Scientist: What surface does the binder cover on this DUF6593 domain-containing protein from Pleurotus? Here are the sequences.

Target: MYTNNPYAHAGWPNANQNAVNISGNAPPSVFGALPFSGPSSRAAVLAFTFVNFTPNIMNCIVTGPDGKPYYRISTDNPAGGFTTIQGVTSQSVALIEWRTVPMIEIHGLVARQPISQWIALSPQKDRRFMVIKGETYVWVPGADIISLYSVTNASTLLARITKHTAVQLEISTNSIHAGLLDACVAATMLLLCGQPLD

Starting binder: SEEERKLRKAAAIMLLAMGSEKIIDKVAREVANATYEEFLKIMKEKGYLDFAKKHFGKDADKALRAFRRELRRIARRRR

This is the structural model for those sequences.
Amino acid sequence: MYTNNPYAHAGWPNANQNAVNISGNAPPSVFGALPFSGPSSRAAVLAFTFVNFTPNIMNCIVTGPDGKPYYRISTDNPAGGFTTIQGVTSQSVALIEWRTVPMIEIHGLVARQPISQWIALSPQKDRRFMVIKGETYVWVPGADIISLYSVTNASTLLARITKHTAVQLEISTNSIHAGLLDACVAATMLLLCGQPLD
Amino acid sequence: SEEERKLRKAAAIMLLAMGSEKIIDKVAREVANATYEEFLKIMKEKGYLDFAKKHFGKDADKALRAFRRELRRIARRRR
């Protein structure tokens, strides 16, 4: 087994280490089509940017391709409290409980369960398997990105997380229409927050 | 059938959890002639038993049997 990927394990340093570069300088999203792979026809992608870290990704705003807020991520006590993800009308989207066995619930998508079950680390510790309504997806860290694939069509890139100057989630419009956006936002926070997930 | 499709997905998930063709080939050869009990001991040592229990819950045994069948098929093809 091998990987040169510094993002191979959950528990990477949280995104706050470059707060100046992240909070005010979200990279421009491509509104419209941006191919993910190959010369064949590709789904359009939309970019969601995590900004306004106070002090890290567990307390931030997620802006959409239009620069407007879509989510607020709030944490009251990271060492034993809760993280909430709220949508545009302040409705609860997800709840993370930072217990000895950290728990996650995503309304309408993921019943309350251990994070280690919902986004299970592989035995090689180089990828995580996310479950949404009985379908399995895999997050695969690369050199500078974390990519999301479907198990049934592993050649199709559904989303990717980048952490260059800002934390950004790029997700295909097909994946948004399939209802994956809320889960991908939650997963982005979990994969980058630095808290133990297992 | 629906059950066969579910089992193929389970085997695919387990193969993807191994990560690389090199690891898959090595483990496939290692378990090619193992009994199911020996297979489970190897899976426990490598962490795949715990992974299967976490991911598949009550269906973990079915998933592991499908995974073993696929590994044995791979071992036969690559000898």

Colleague: It covers a patch of strands and loops around the target's F129, with A120, P123 and V151 offering further nonpolar surface. The binder's first helix brings I13, L16 and A17 to F129, and its fourth helix adds F51. Nearby, binder K9 forms a salt bridge with target E135, while binder Y48 and H55 hydrogen-bond to target Q124 and T136, respectively. All the structures and outcomes here are computed predictions, untested by experiment.

Scientist: Each mutant is compared with the template, our best design so far. What happens with I13->M + I23->N?

Colleague: It is predicted to bind more weakly. Methionine 13 keeps the target's F129 and T136 but no longer reaches V151. In the second helix, I23 rests against target Q124, which asparagine only grazes. The binder also shifts, and its H55 loses T136. Thinner nonpolar contact may be the cause, though I can't separate the mutations.

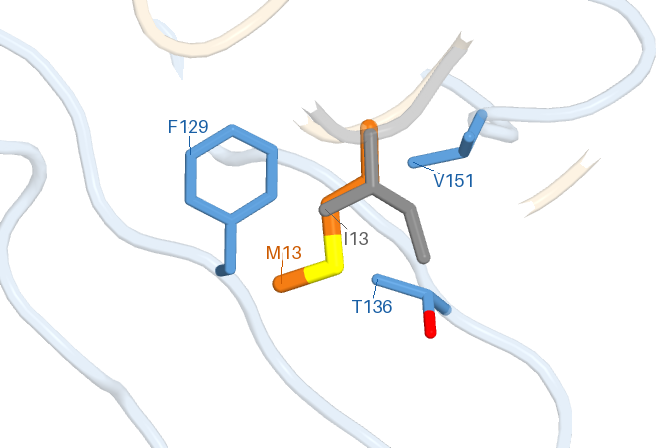
I13->M near target F129, T136 and V151, with the old side chain gray, the new one orange and target residues blue. Throughout, dashed lines are the polar contacts of just the one model drawn; a bond that most other predictions lack is treated as absent in the text.

Scientist: What about M18->Y + F51->L?

Colleague: That mutant is far less likely to bind, by the model, which cannot place it reliably. M18, in the first helix, only brushes target Q124, whereas F51 lies against the stretch from A120 to P123 as well as F129. Leucine may be too small to replace that ring, but the bulky tyrosine could also contribute.

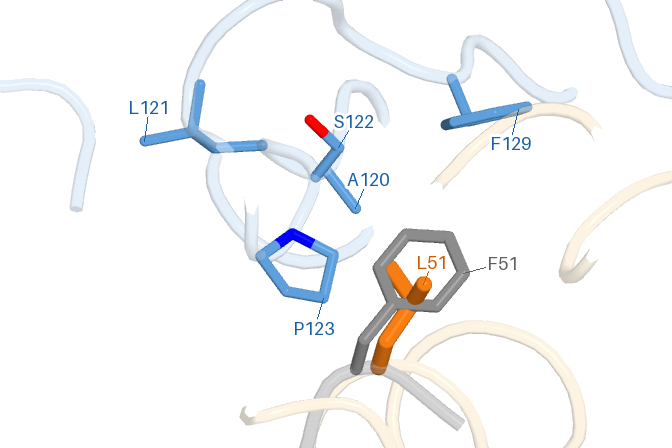
F51->L beside target A120, L121, S122, P123 and F129.

Scientist: And H55->W alone?

Colleague: Predicted binding is greatly reduced. Histidine touches and hydrogen-bonds to target T136, while tryptophan leaves no trustworthy arrangement to inspect. My inference is that its double ring is too large for this spot.

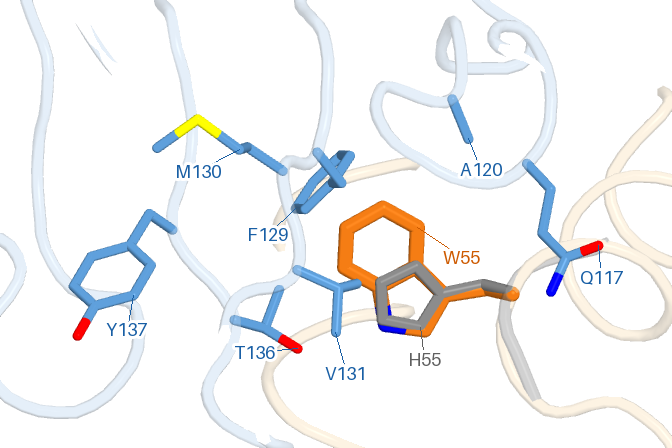
H55->W among target residues including A120, F129, V131 and T136.

Scientist: How does I23->Y + F51->R fare?

Colleague: It is predicted to destabilize the complex severely, and again the binder's placement is uncertain. Arginine would put a charge where F51 meets the target's nonpolar P123 and F129, which is usually costly. I suspect that more than the tyrosine replacing I23 beside target Q124, but neither is isolated.

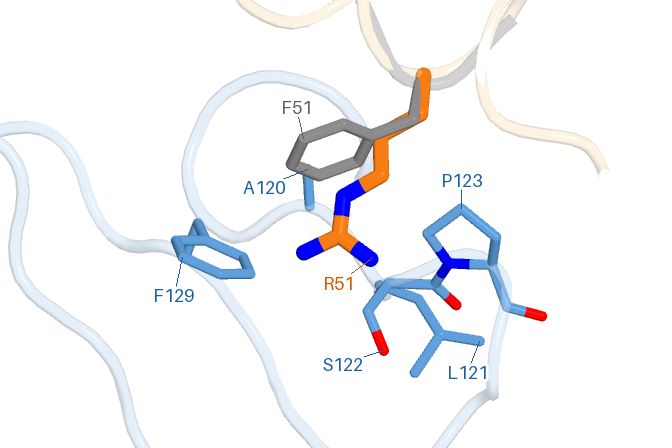
F51->R with target A120 through P123 and F129.

Scientist: What does L16->M + K54->R do?

Colleague: Predicted binding is essentially unchanged, so the starting design remains the template. Methionine keeps leucine's contacts with target F129 and V151 and adds V138. The backbone hydrogen bond to target R127 also survives. In the fourth helix, K54 skims target S116 and Q117, while arginine leans on S116 and hydrogen-bonds to the backbone of L121. Extra contacts evidently need not improve a prediction.

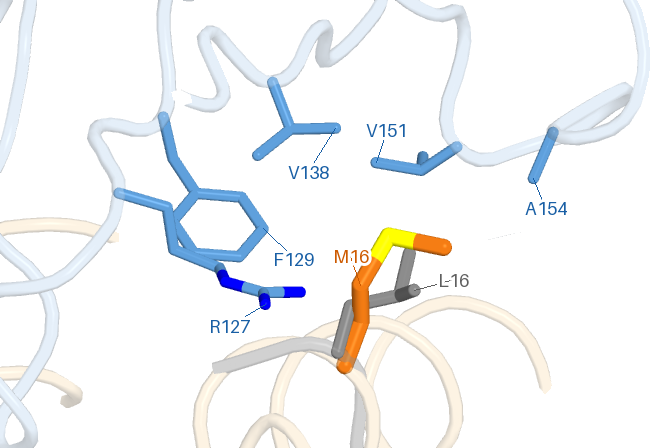
L16->M near target R127, F129, V138 and V151.

Scientist: And I13->T + H55->F?

Colleague: This one is predicted to bind more tightly and becomes the template. Phenylalanine gives up histidine's hydrogen bond but sits against the target's A120, F129, V131 and T136, a largely nonpolar patch. The smaller threonine keeps F129 while losing T136 and V151. The contacts suggest that position 55 supplies the gain, although both mutations carry forward together.

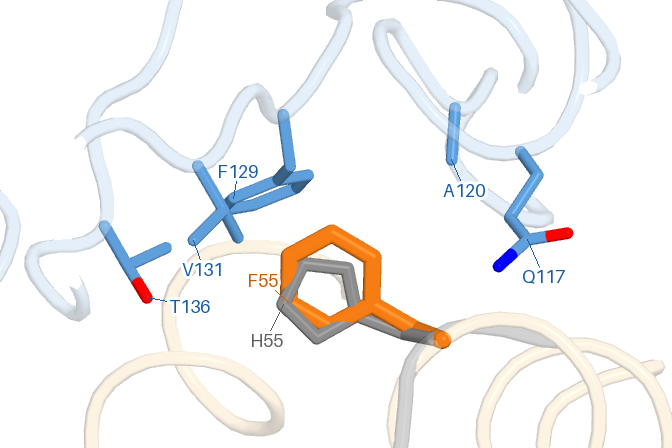
H55->F with target A120, F129, V131 and T136.

Scientist: On that template, what about K9->N + G47->L?

Colleague: Predicted binding stays about the same, so neither is kept. Asparagine retains target T152 but loses lysine's salt bridge to E135 and its hydrogen bond to the G134 backbone. Position 47, in a binder loop, hardly meets target P123 as either glycine or leucine. The binder shifts, yet those polar links seem dispensable, perhaps because water competes for them.

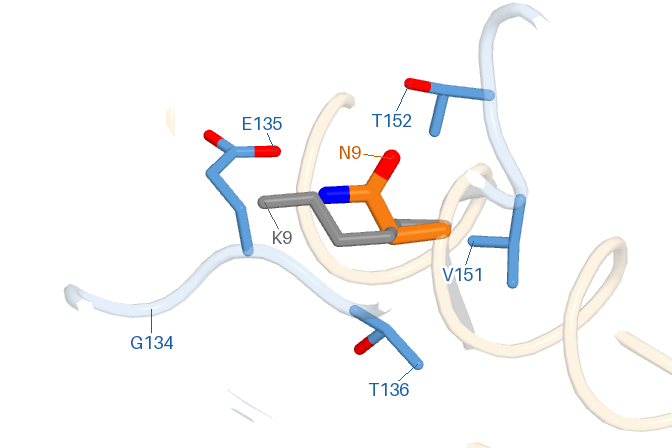
K9->N near target G134, E135 and T152.

Scientist: What comes of T13->I + I23->F?

Colleague: The pair is predicted to strengthen binding, and both enter the template. Restoring isoleucine at 13 recovers target T136 and V151 alongside F129. Phenylalanine 23 settles against target Q124, which I23 only skims in the preceding template. Better filling of the interface at either position could explain the gain.

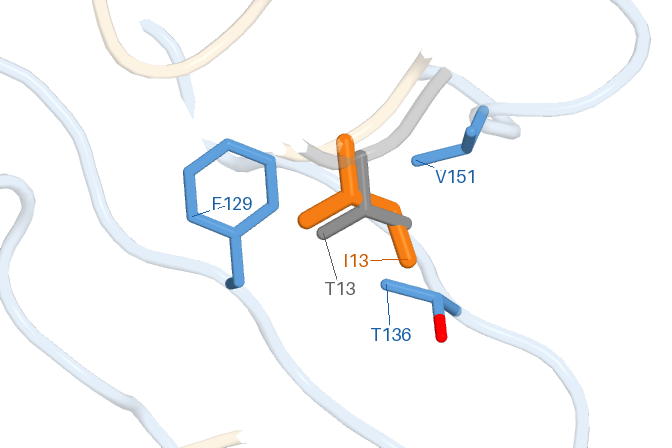
T13->I beside target F129, T136 and V151.

Scientist: And F55->D?

Colleague: The mutant is much less likely to bind, by the model, and has no dependable position on the target. It trades a ring lying against target A120, F129, V131 and T136 for a short, charged side chain. Aspartate would probably have to shed water there without a compensating partner.

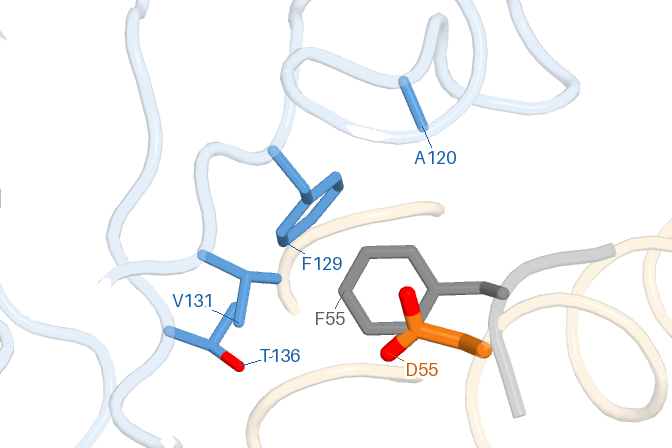
F55->D with target A120, F129, V131 and T136.

Scientist: How about G47->A + Y48->W?

Colleague: It is predicted to weaken binding greatly. Alanine, like glycine, scarcely reaches target P123. Tryptophan touches P123 and Q124 but lacks tyrosine's hydrogen bond to Q124. That bond may matter, or the loop may prefer glycine's flexibility, though the earlier mutant with leucine at 47 argues against a strict need for glycine.

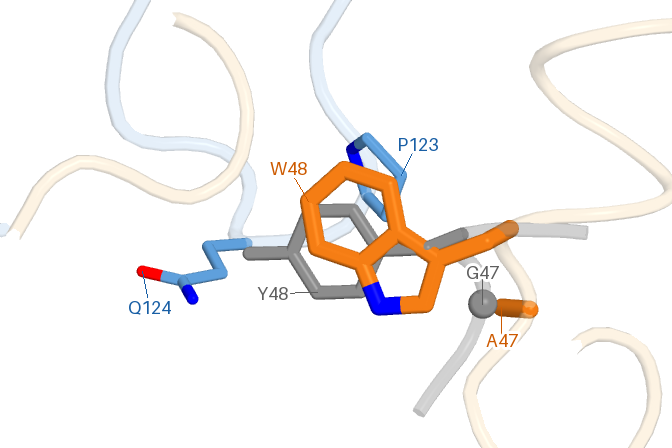
G47->A + Y48->W beside target P123 and Q124.

Scientist: What happens with Y48->R + K54->A?

Colleague: Predicted binding is sharply reduced. Arginine keeps target P123 but loses the Q124 hydrogen bond, and alanine gives up the bond that K54 makes to target S116 in this template. The binder moves: its L16 backbone switches from target R127 to Q124, its A17 gains P123, and its F23 and F51 lose Q124 and S122, respectively. Tyrosine may help hold the binder in register, but the lysine's loss could matter too.

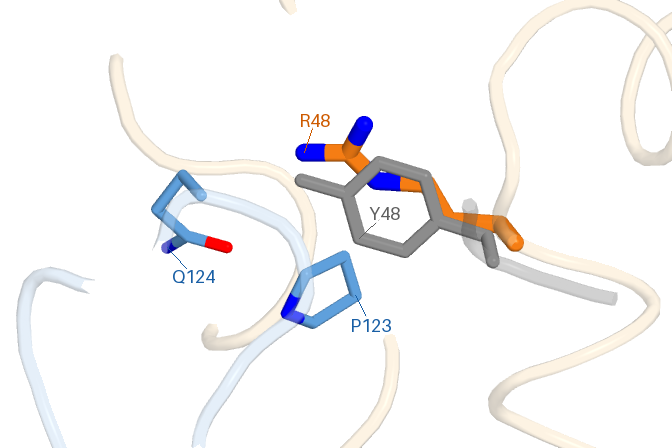
Y48->R near target P123 and Q124.

Scientist: And F55->M?

Colleague: It is predicted to stabilize the complex, and methionine joins the template. Of phenylalanine's target partners, it keeps only F129. Meanwhile, binder K54 trades its S116 hydrogen bond for a backbone-mediated one with target Q117 and rests against Q117 and A120. A flexible nonpolar side chain may let the fourth helix seat better, since the contacts at 55 alone don't explain the gain.

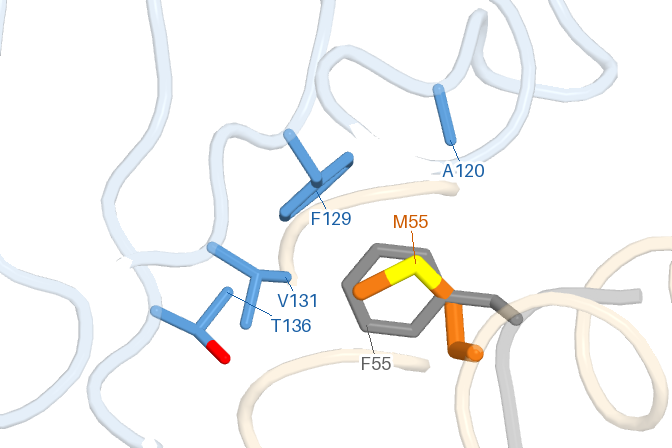
F55->M with target A120, F129, V131 and T136.

Scientist: What does K9->Q + L16->M give?

Colleague: Predicted binding is about level, and the template stays. Glutamine keeps target T152 without the E135 salt bridge. Methionine retains target F129, V151 and the backbone bond to R127, but loses V30 and F31, which leucine reaches in this template. Position 16 appears to accept either nonpolar side chain.

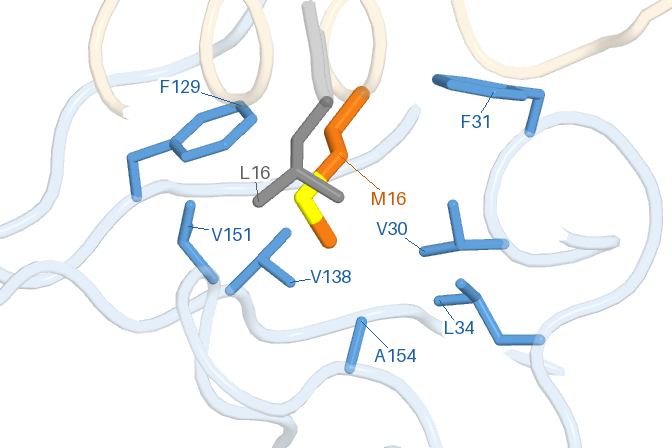
L16->M among target residues including V30, F31, F129 and V151.

Scientist: And A17->T + G47->F?

Colleague: That is predicted to bind far more weakly. Threonine adds target P123 to alanine's F129 contact, while phenylalanine 47 remains almost clear of P123. Binder F51 gains target L121, but binder Y48 and K54 lose their hydrogen bonds to Q124 and Q117. A branched side chain at 17 may crowd the interface, or the ring may disturb the loop.

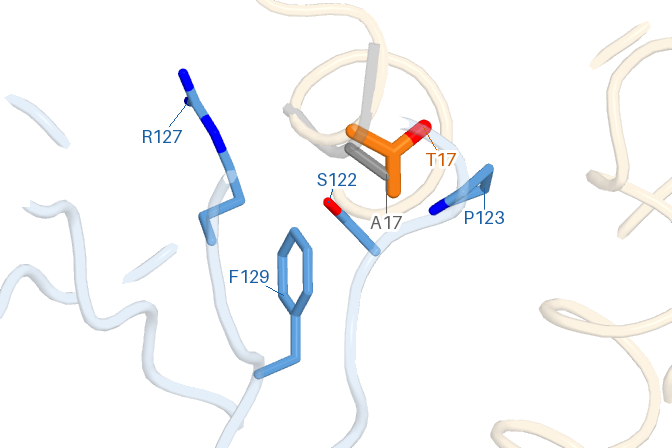
A17->T near target S122, P123, R127 and F129.

Scientist: What about K9->Q by itself?

Colleague: Predicted binding is effectively unchanged, so lysine stays. Glutamine again touches target T152 and forgoes the E135 salt bridge, and binder K54 no longer rests against Q117 and A120. With this mutation isolated, the salt bridge appears to contribute little.

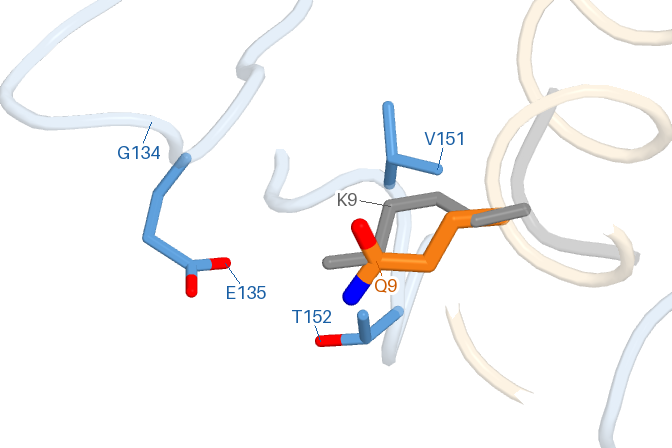
K9->Q beside target G134, E135, V151 and T152.

Scientist: Which design comes out best overall?

Colleague: The template carrying I23->F + H55->M relative to the start. It is predicted to bind far more tightly than the starting design, with a confidently modelled interface.

Final binder: SEEERKLRKAAAIMLLAMGSEKFIDKVAREVANATYEEFLKIMKEKGYLDFAKKMFGKDADKALRAFRRELRRIARRRR

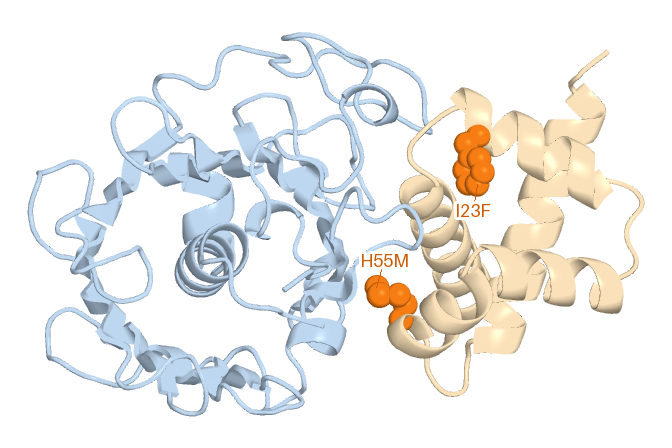
The final complex, with the target pale blue, the binder pale orange and the side chains that differ from the start as orange spheres.

Scientist: So what does this target want from a binder?

Colleague: The predictions favor nonpolar side chains gathered around target F129: isoleucine at binder position 13, leucine or methionine at 16, a small alanine at 17 and phenylalanine at 51. Position 55 does best with methionine, followed by phenylalanine, so avoid tryptophan's bulk and aspartate's charge there.

Beside target P123 and Q124, they favor the binder's F23 and Y48, with the tyrosine's hydrogen bond intact. Binder position 54 appears to accept lysine or arginine, and position 9 tolerates an uncharged polar residue. Be wary of replacing A17, Y48 or F51, though the evidence for those positions, as for 13 and 23, comes only from paired mutations.